# Editing a minibinder against cyanophage Pam3 gp18

The target is the cyanophage baseplate Pam3 plug gp18 domain-containing protein.

Target sequence: MLMTTTHFLDIIGNDGSGIYDLEPTSAGRQSISIQIAGYTYQVDLRFNTIGQLWQATVTDVSSNNVLCSSYALQYGRVAFGGWDTRIALIVSDKSSSRIGPMTADDMGGRCSVFIVDKTAYPSVWPSVKA

Starting binder sequence: SEHDRKIKKLQIMLILLEDKVEKARGVVEELMKLLEKVDEGSEEAEKEFKELAKKSLEKAKKGDSDEAKHAVQMLKNILNVINN

Structure prediction before any mutation:
């Protein structure tokens, strides 16, 4: 049984790394809000039971722009790395040797979702402006 | 915890390094294996992680490519995190 949960995470005083743990739960539907450099992003995570994979929809609330819709998450991959966006998503996995899509039970336990401010890593993303 | 945040941060930085520096894949795989042991509390694995990261940094400094410059910066960041 998949349950829908909405939770808001307001992270102030980040350690300056530009990497933010969204701390998702295992809920099959959840919404997480975070402020980065004065911009508000909403990350909607949904487990797609047909595809058996987690999907993310990311909205820049400040500009009311949807940055991605139903983007399939894979652990160990950088989402939006090559896109003209301020942020990227990265799925962490406690075991770096695991390959394949995240299962329903992986979210919030073995795996977590991070949002990364690309402007904090100009050597990785030299084209991204603050 | 601080330990858990440190490990997660290092994992993310290694993923970023591998994503942008294809030639770093082998080193990243070794660093990830060591990081799992560091997560489990192994002081010996932490020493090995630092030594491998330092060695890789010095090798990357000899390159002139944009890829090598990226590797230098990311390895410096990784060393800063593991040392603190």
């Amino acid at each position: 049984m998949l349950m829908t949960t909405t939770h808001f995470l307001d992270i102030i005083g980040n350690d300056g790394s530009g990497i933010y743990d969204l701390e998702p739960t295992s809920a099959g539907r959840q919404s997480i809000s975070i402020q980065i450099a004065g911009y508000t992003y909403q990350v909607d995570l949904r487990f797609n039971t047909i595809g058996q994979l987690w999907q993310a929809t990311v909205t820049d609330v400040s500009s009311n722009n949807v940055l991605c819709s139903s983007y399939a998450l894979q652990y160990g991959r950088v989402a939006f790395g090559g896109w003209d966006t301020r942020i990227a998503l990265i799925v962490s996995d406690k075991s770096s040797s695991r390959i394949g899509p995240m299962t329903a039970d992986d979210m919030g336990g073995r795996c977590s979702v991070f949002i990364v401010d690309k402007t904090a890593y100009p050597s990785v993303w030299p084209s991204v402006k603050a | 915890s601080e330990h858990d945040r440190k490990i997660k941060k290092l994992q993310i930085m290694l993923i970023l390094l591998e994503d942008k520096v294809e030639k770093a894949r082998g080193v990243v795989e070794e660093l990830m294996k060591l990081l799992e042991k560091v997560d489990e509390g192994s002081e010996e694995a932490e020493k090995e992680f630092k030594e491998l990261a330092k060695k890789s940094l010095e090798k990357a400094k000899k390159g002139d490519s944009d890829e090598a410059k990226h590797a230098v910066q990311m390895l410096k960041n990784i060393l800063n995190v593991i040392n603190n």

Nothing here is measured in an experiment; all structures and binding effects are computational predictions.

## 1. H70F

Problem: Does H70F leave the target bound more firmly than the starting binder does?

Solution: Yes, far more firmly, by prediction. In binder helix 4, H70 touches target S123 and hydrogen-bonds to its backbone. F70 instead lies against target Y121 and V124, which probably suit a nonpolar ring. The pose shifts, and binder K8 trades a salt bridge with target D21 for a hydrogen bond to the backbone of target G109. This variant becomes the parent sequence, the base for further edits.

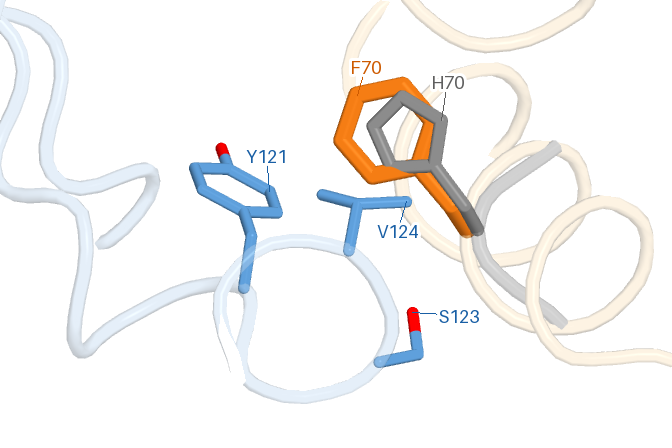
H70F beside target Y121, S123 and V124 (blue), with the old side chain gray, the new one orange and the old binder laid onto the new pose. These views use one predicted model apiece and draw its polar contacts as dashes; the text counts only contacts that most of the models share.

## 2. Q11F+D19E

Problem: The Q11F+D19E variant and the parent sequence bind about equally. True or false?

Solution: False; the variant is predicted to bind better. In binder helix 1, Q11 hydrogen-bonds to the backbone of target D93 and K94, whereas F11 rests against target K94 and S95. E19 keeps the contact with target V78, and binder E18 gains a salt bridge with target R98. Neither edit can be credited alone, and both carry forward.

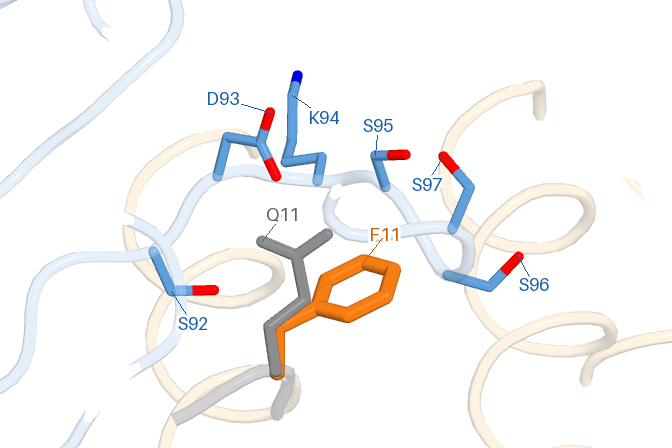
Q11F beside target residues S92 through S97.

## 3. F11N+I15W

Problem: Does F11N+I15W weaken or strengthen the association with the target?

Solution: It weakens the predicted association. N11 replaces the ring's packing with a hydrogen bond to the backbone of target K94. W15 retains target G76 and adds target I90, but neighboring binder L16 loses target I19 and V116. Lost packing or crowding by tryptophan could be responsible. The parent sequence stays.

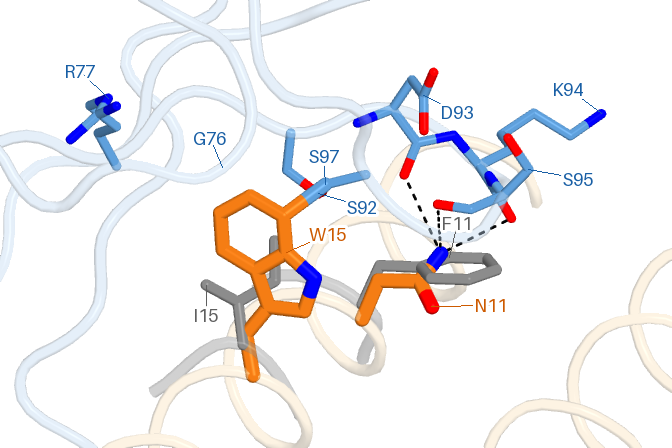
F11N+I15W with target G76, R77, D93, K94 and S95.

## 4. K8W+I12V

Problem: Should I expect K8W+I12V to boost binding?

Solution: No, expect essentially no change. W8 keeps lysine's contacts with target K94 and F114, spreads across target S92, D93 and R110 through S112, and moves its hydrogen bond from the backbone of target G109 to that of R110. The smaller V12 keeps target I90 and F114 but loses S92. The broader contact brings no net predicted gain, and neither edit is kept.

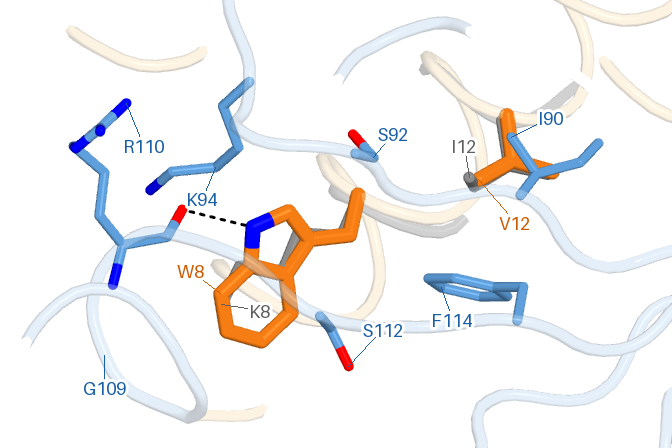
K8W+I12V among target I90, S92, K94, G109, R110, S112 and F114.

## 5. K8E+K20I

Problem: Is the K8E+K20I variant a stronger or weaker binder than the parent sequence?

Solution: Much weaker, as modelled. E8 loses the hydrogen bond to the backbone of target G109 and puts a negative charge near target D21. I20 touches target V124 and W125, just as lysine does. Charge repulsion is the likelier cause, though the pair does not isolate it. Both edits are dropped.

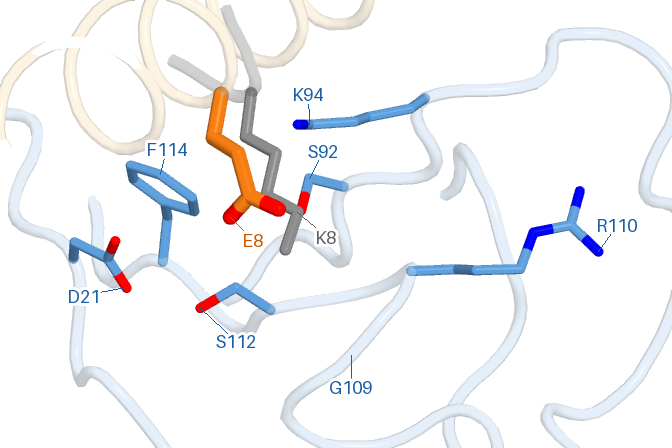
K8E near target D21, K94, G109 and F114.

## 6. F70M

Problem: I'm curious: does F70M hold the target more firmly than the parent sequence does?

Solution: No, far less firmly in the prediction. M70 touches target S123 and V124 but misses Y121, while binder L16 loses target I19 and V116. A flexible chain seems a poor substitute for a flat ring against the target's tyrosine. F70 stays.

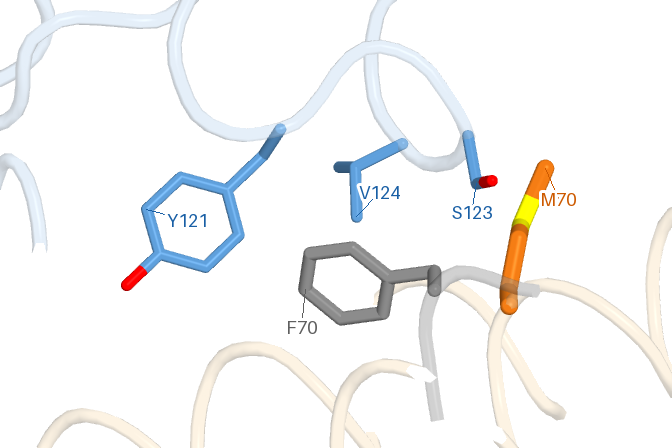
F70M beside target Y121, S123 and V124.

## 7. I12R+E19R

Problem: The I12R+E19R variant binds about as well as the parent sequence. True or false?

Solution: False; predicted binding is far worse, and the variant is discarded. In the parent sequence, I12 sits against target I90, S92 and F114, and E19 against target V78. The variant cannot be placed reliably, so its contacts are unknown. Long, charged arginines may fit these largely nonpolar sites poorly.

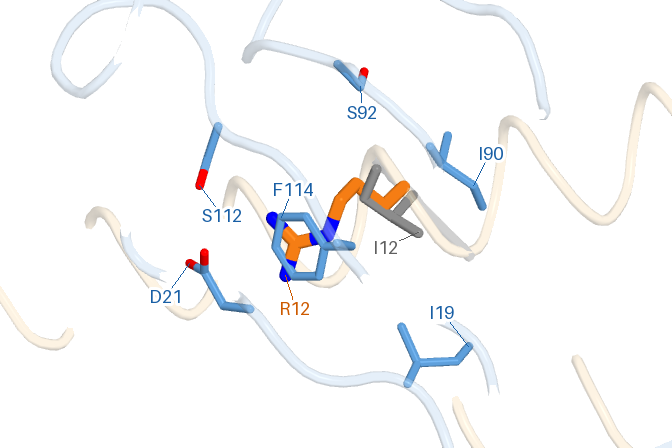
I12R laid onto the parent sequence's pose, near target I19, I90, S92 and F114.

## 8. N77M

Problem: Does N77M strengthen or weaken the binder's hold on the target?

Solution: It weakens the computed hold and is not kept. In binder helix 4, N77 touches target S17 and hydrogen-bonds to target Y121. M77 touches both without that bond, and binder D66 loses its backbone hydrogen bond to target S123. This spot may prefer a compact polar side chain.

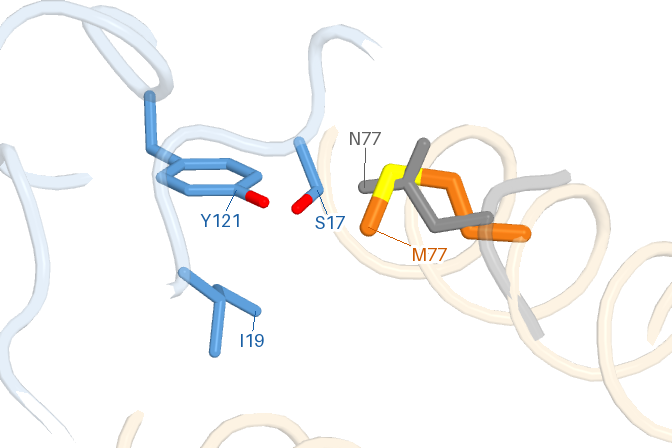
N77M with target S17, I19 and Y121.

## 9. F70V

Problem: Should I expect F70V to improve binding?

Solution: No, expect a steep decline. Like methionine, V70 contacts target S123 and V124 while missing Y121. Binder K8 and K9 also lose their hydrogen bonds to the target backbone. Being nonpolar is apparently not enough at position 70, where reach and shape seem to matter too. F70 remains.

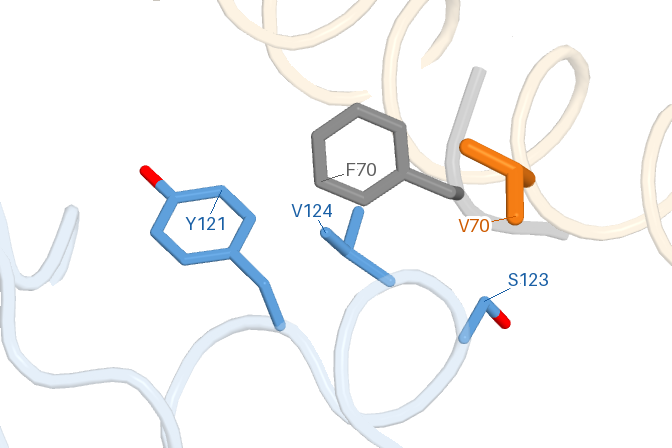
F70V beside target Y121, S123 and V124.

## 10. D4Y+M13F

Problem: Does D4Y+M13F make a stronger or weaker binder than the parent sequence?

Solution: A much weaker one, by prediction, so neither edit is kept. Binder D4 forms a salt bridge with target K94, and binder M13 leans on target I19. Tyrosine cannot supply that charge, and phenylalanine may be too rigid, but with no trustworthy pose for the variant, both explanations are guesses.

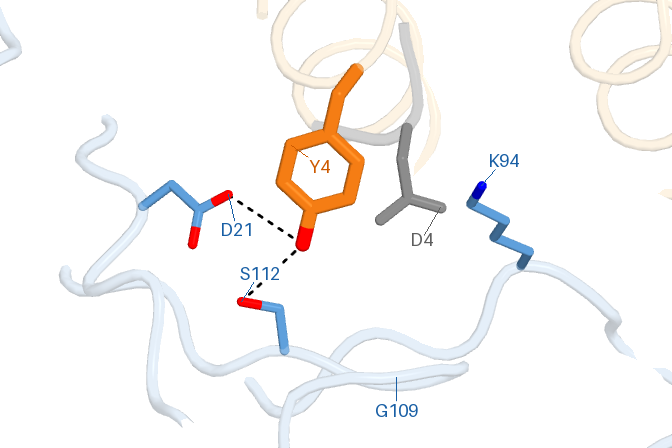
D4Y near target D21, K94, G109 and S112.

## 11. I7R+F70Y

Problem: I'd appreciate your insight: does I7R+F70Y leave the target more firmly bound?

Solution: No, the modelled binding is far looser, and no dependable pose emerges. Binder I7 lies against target K94, where arginine could bring like charges together. Y70 adds a hydroxyl to the ring that meets target Y121 and V124, which may be hard to accommodate. Either edit could be responsible, and the parent sequence stands.

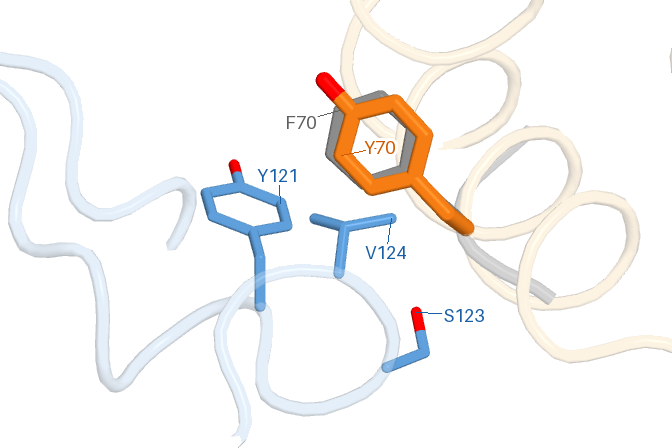
F70Y laid onto the parent sequence's pose, beside target Y121, S123 and V124.

## 12. K20L+N77H

Problem: The K20L+N77H variant and the parent sequence bind about equally. True or false?

Solution: True, their predicted binding is about equal. L20 keeps target W125 but loses V124. H77 touches target S17 and Y121 without asparagine's hydrogen bond. Elsewhere, binder R5 gains a salt bridge with target E23 as binder E18 loses its bridge with target R98. Gains and losses may cancel, and the variant is not adopted.

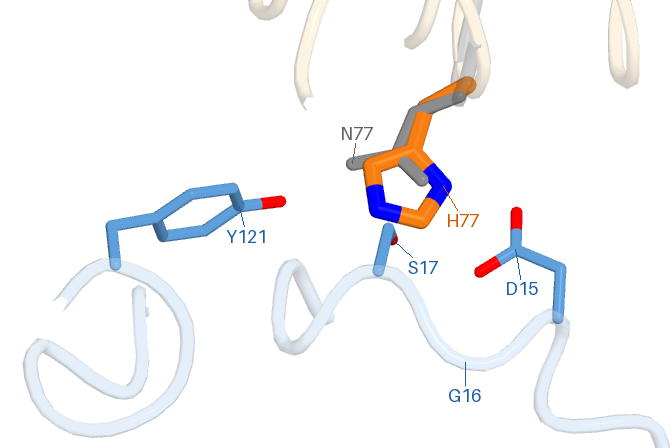
N77H with target D15, G16, S17 and Y121.

## 13. M13N

Problem: Does M13N weaken or strengthen the association?

Solution: It weakens it, as computed. Binder M13 rests on target I19, which the shorter, polar asparagine only grazes. Binder K9 also loses its packing on that residue and its hydrogen bond to the backbone there. Nonpolar cover for target I19 appears useful, and M13 stays.

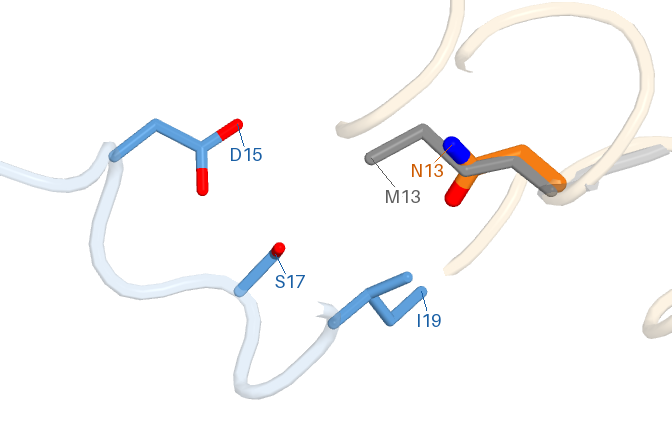
M13N near target D15, S17 and I19.

## 14. R5H+D39Q

Problem: Should I expect a boost in binding from R5H+D39Q?

Solution: No, expect a large decline. Binder R5 touches target E23, whereas H5 hydrogen-bonds to target D21. In binder helix 2, Q39 still touches target K94 but lacks aspartate's salt bridge. Each edit removes a charge that complements the nearby target surface, which plausibly explains the loss. Neither carries forward.

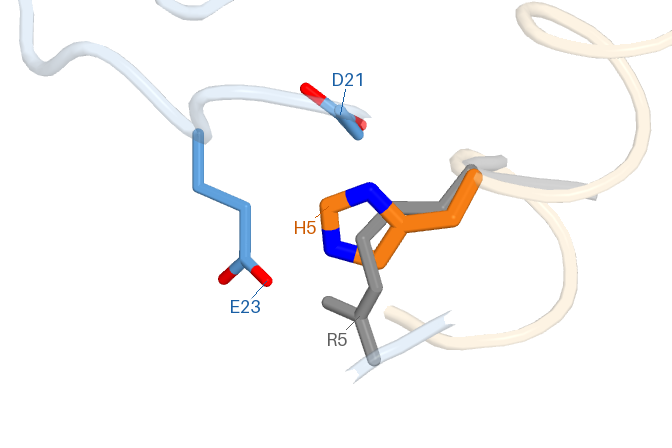
R5H beside target D21 and E23.

## 15. F11D+N77K

Problem: Is the F11D+N77K variant a stronger or weaker binder than the parent sequence?

Solution: Far weaker in the prediction, so it is set aside. D11 gives up packing on target K94 and S95 and hydrogen-bonds to target Y75 and the backbone of target D93. K77 touches target Y121 but loses the hydrogen bond to it and the contact with target S17. The new bonds may not repay the cost of taking charged groups out of water, though each edit's share is unknown.

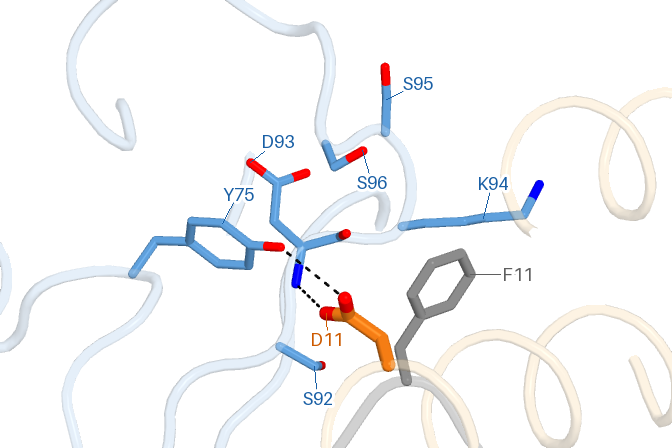
F11D with target Y75 and S92 through S96.

## 16. I12A+N77H

Problem: I'm curious: does I12A+N77H leave the target bound more firmly than the parent sequence does?

Solution: Yes, more firmly, as modelled, and both edits are kept. A12 retains target I90 and F114 but loses S92, while H77 again touches target S17 and Y121. Binder I15 gains target R77, binder F11 trades target S95 for D93, and binder R5 forms a salt bridge with target E23. Alanine may let helix 1 settle differently, but neither edit is tested alone.

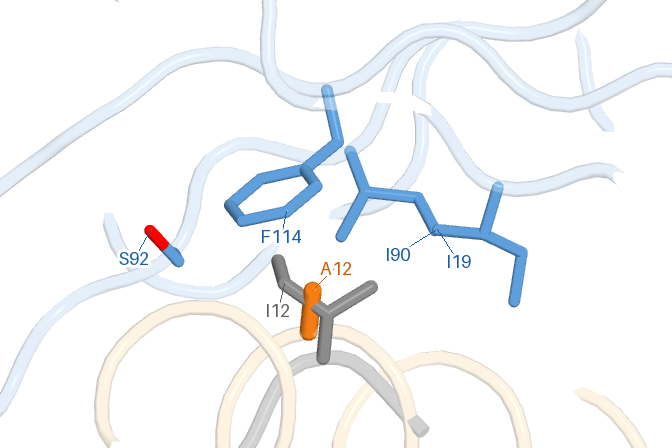
I12A among target I19, I90, S92 and F114.

## What this target wants from a binder

The best design carries Q11F+I12A+D19E+H70F+N77H. It has a confidently modelled interface and is predicted to bind far better than the start.

Final binder sequence: SEHDRKIKKLFAMLILLEEKVEKARGVVEELMKLLEKVDEGSEEAEKEFKELAKKSLEKAKKGDSDEAKFAVQMLKHILNVINN

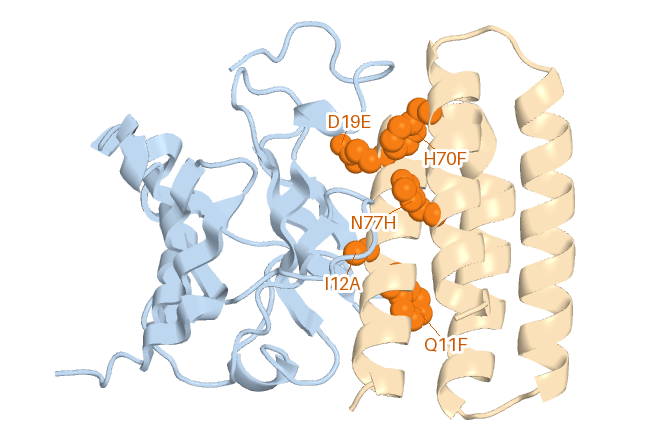
The final complex, with the target pale blue, the binder pale orange and side chains that differ from the start as orange spheres.

Binder helices 1 and 4 carry most of the interface. The predictions most clearly favor phenylalanine at position 70, against target Y121 and V124, over histidine, methionine or valine. Single edits also favor methionine over asparagine at 13, and the reverse at 77, where histidine also appears acceptable.

With less certainty, since these edits come in pairs, the predictions favor an aromatic ring at binder position 11 and a small nonpolar residue at 12, facing target I90 and F114. They also favor keeping complementary charges: binder D4 and D39 beside target K94, and binder R5 and K8 toward target E23 and D21. They disfavor variants with an acid at 8, short polar residues at 11, or arginines at 7, 12 and 19, and extra bulk at 8 or 15 shows no benefit in the pairs tried.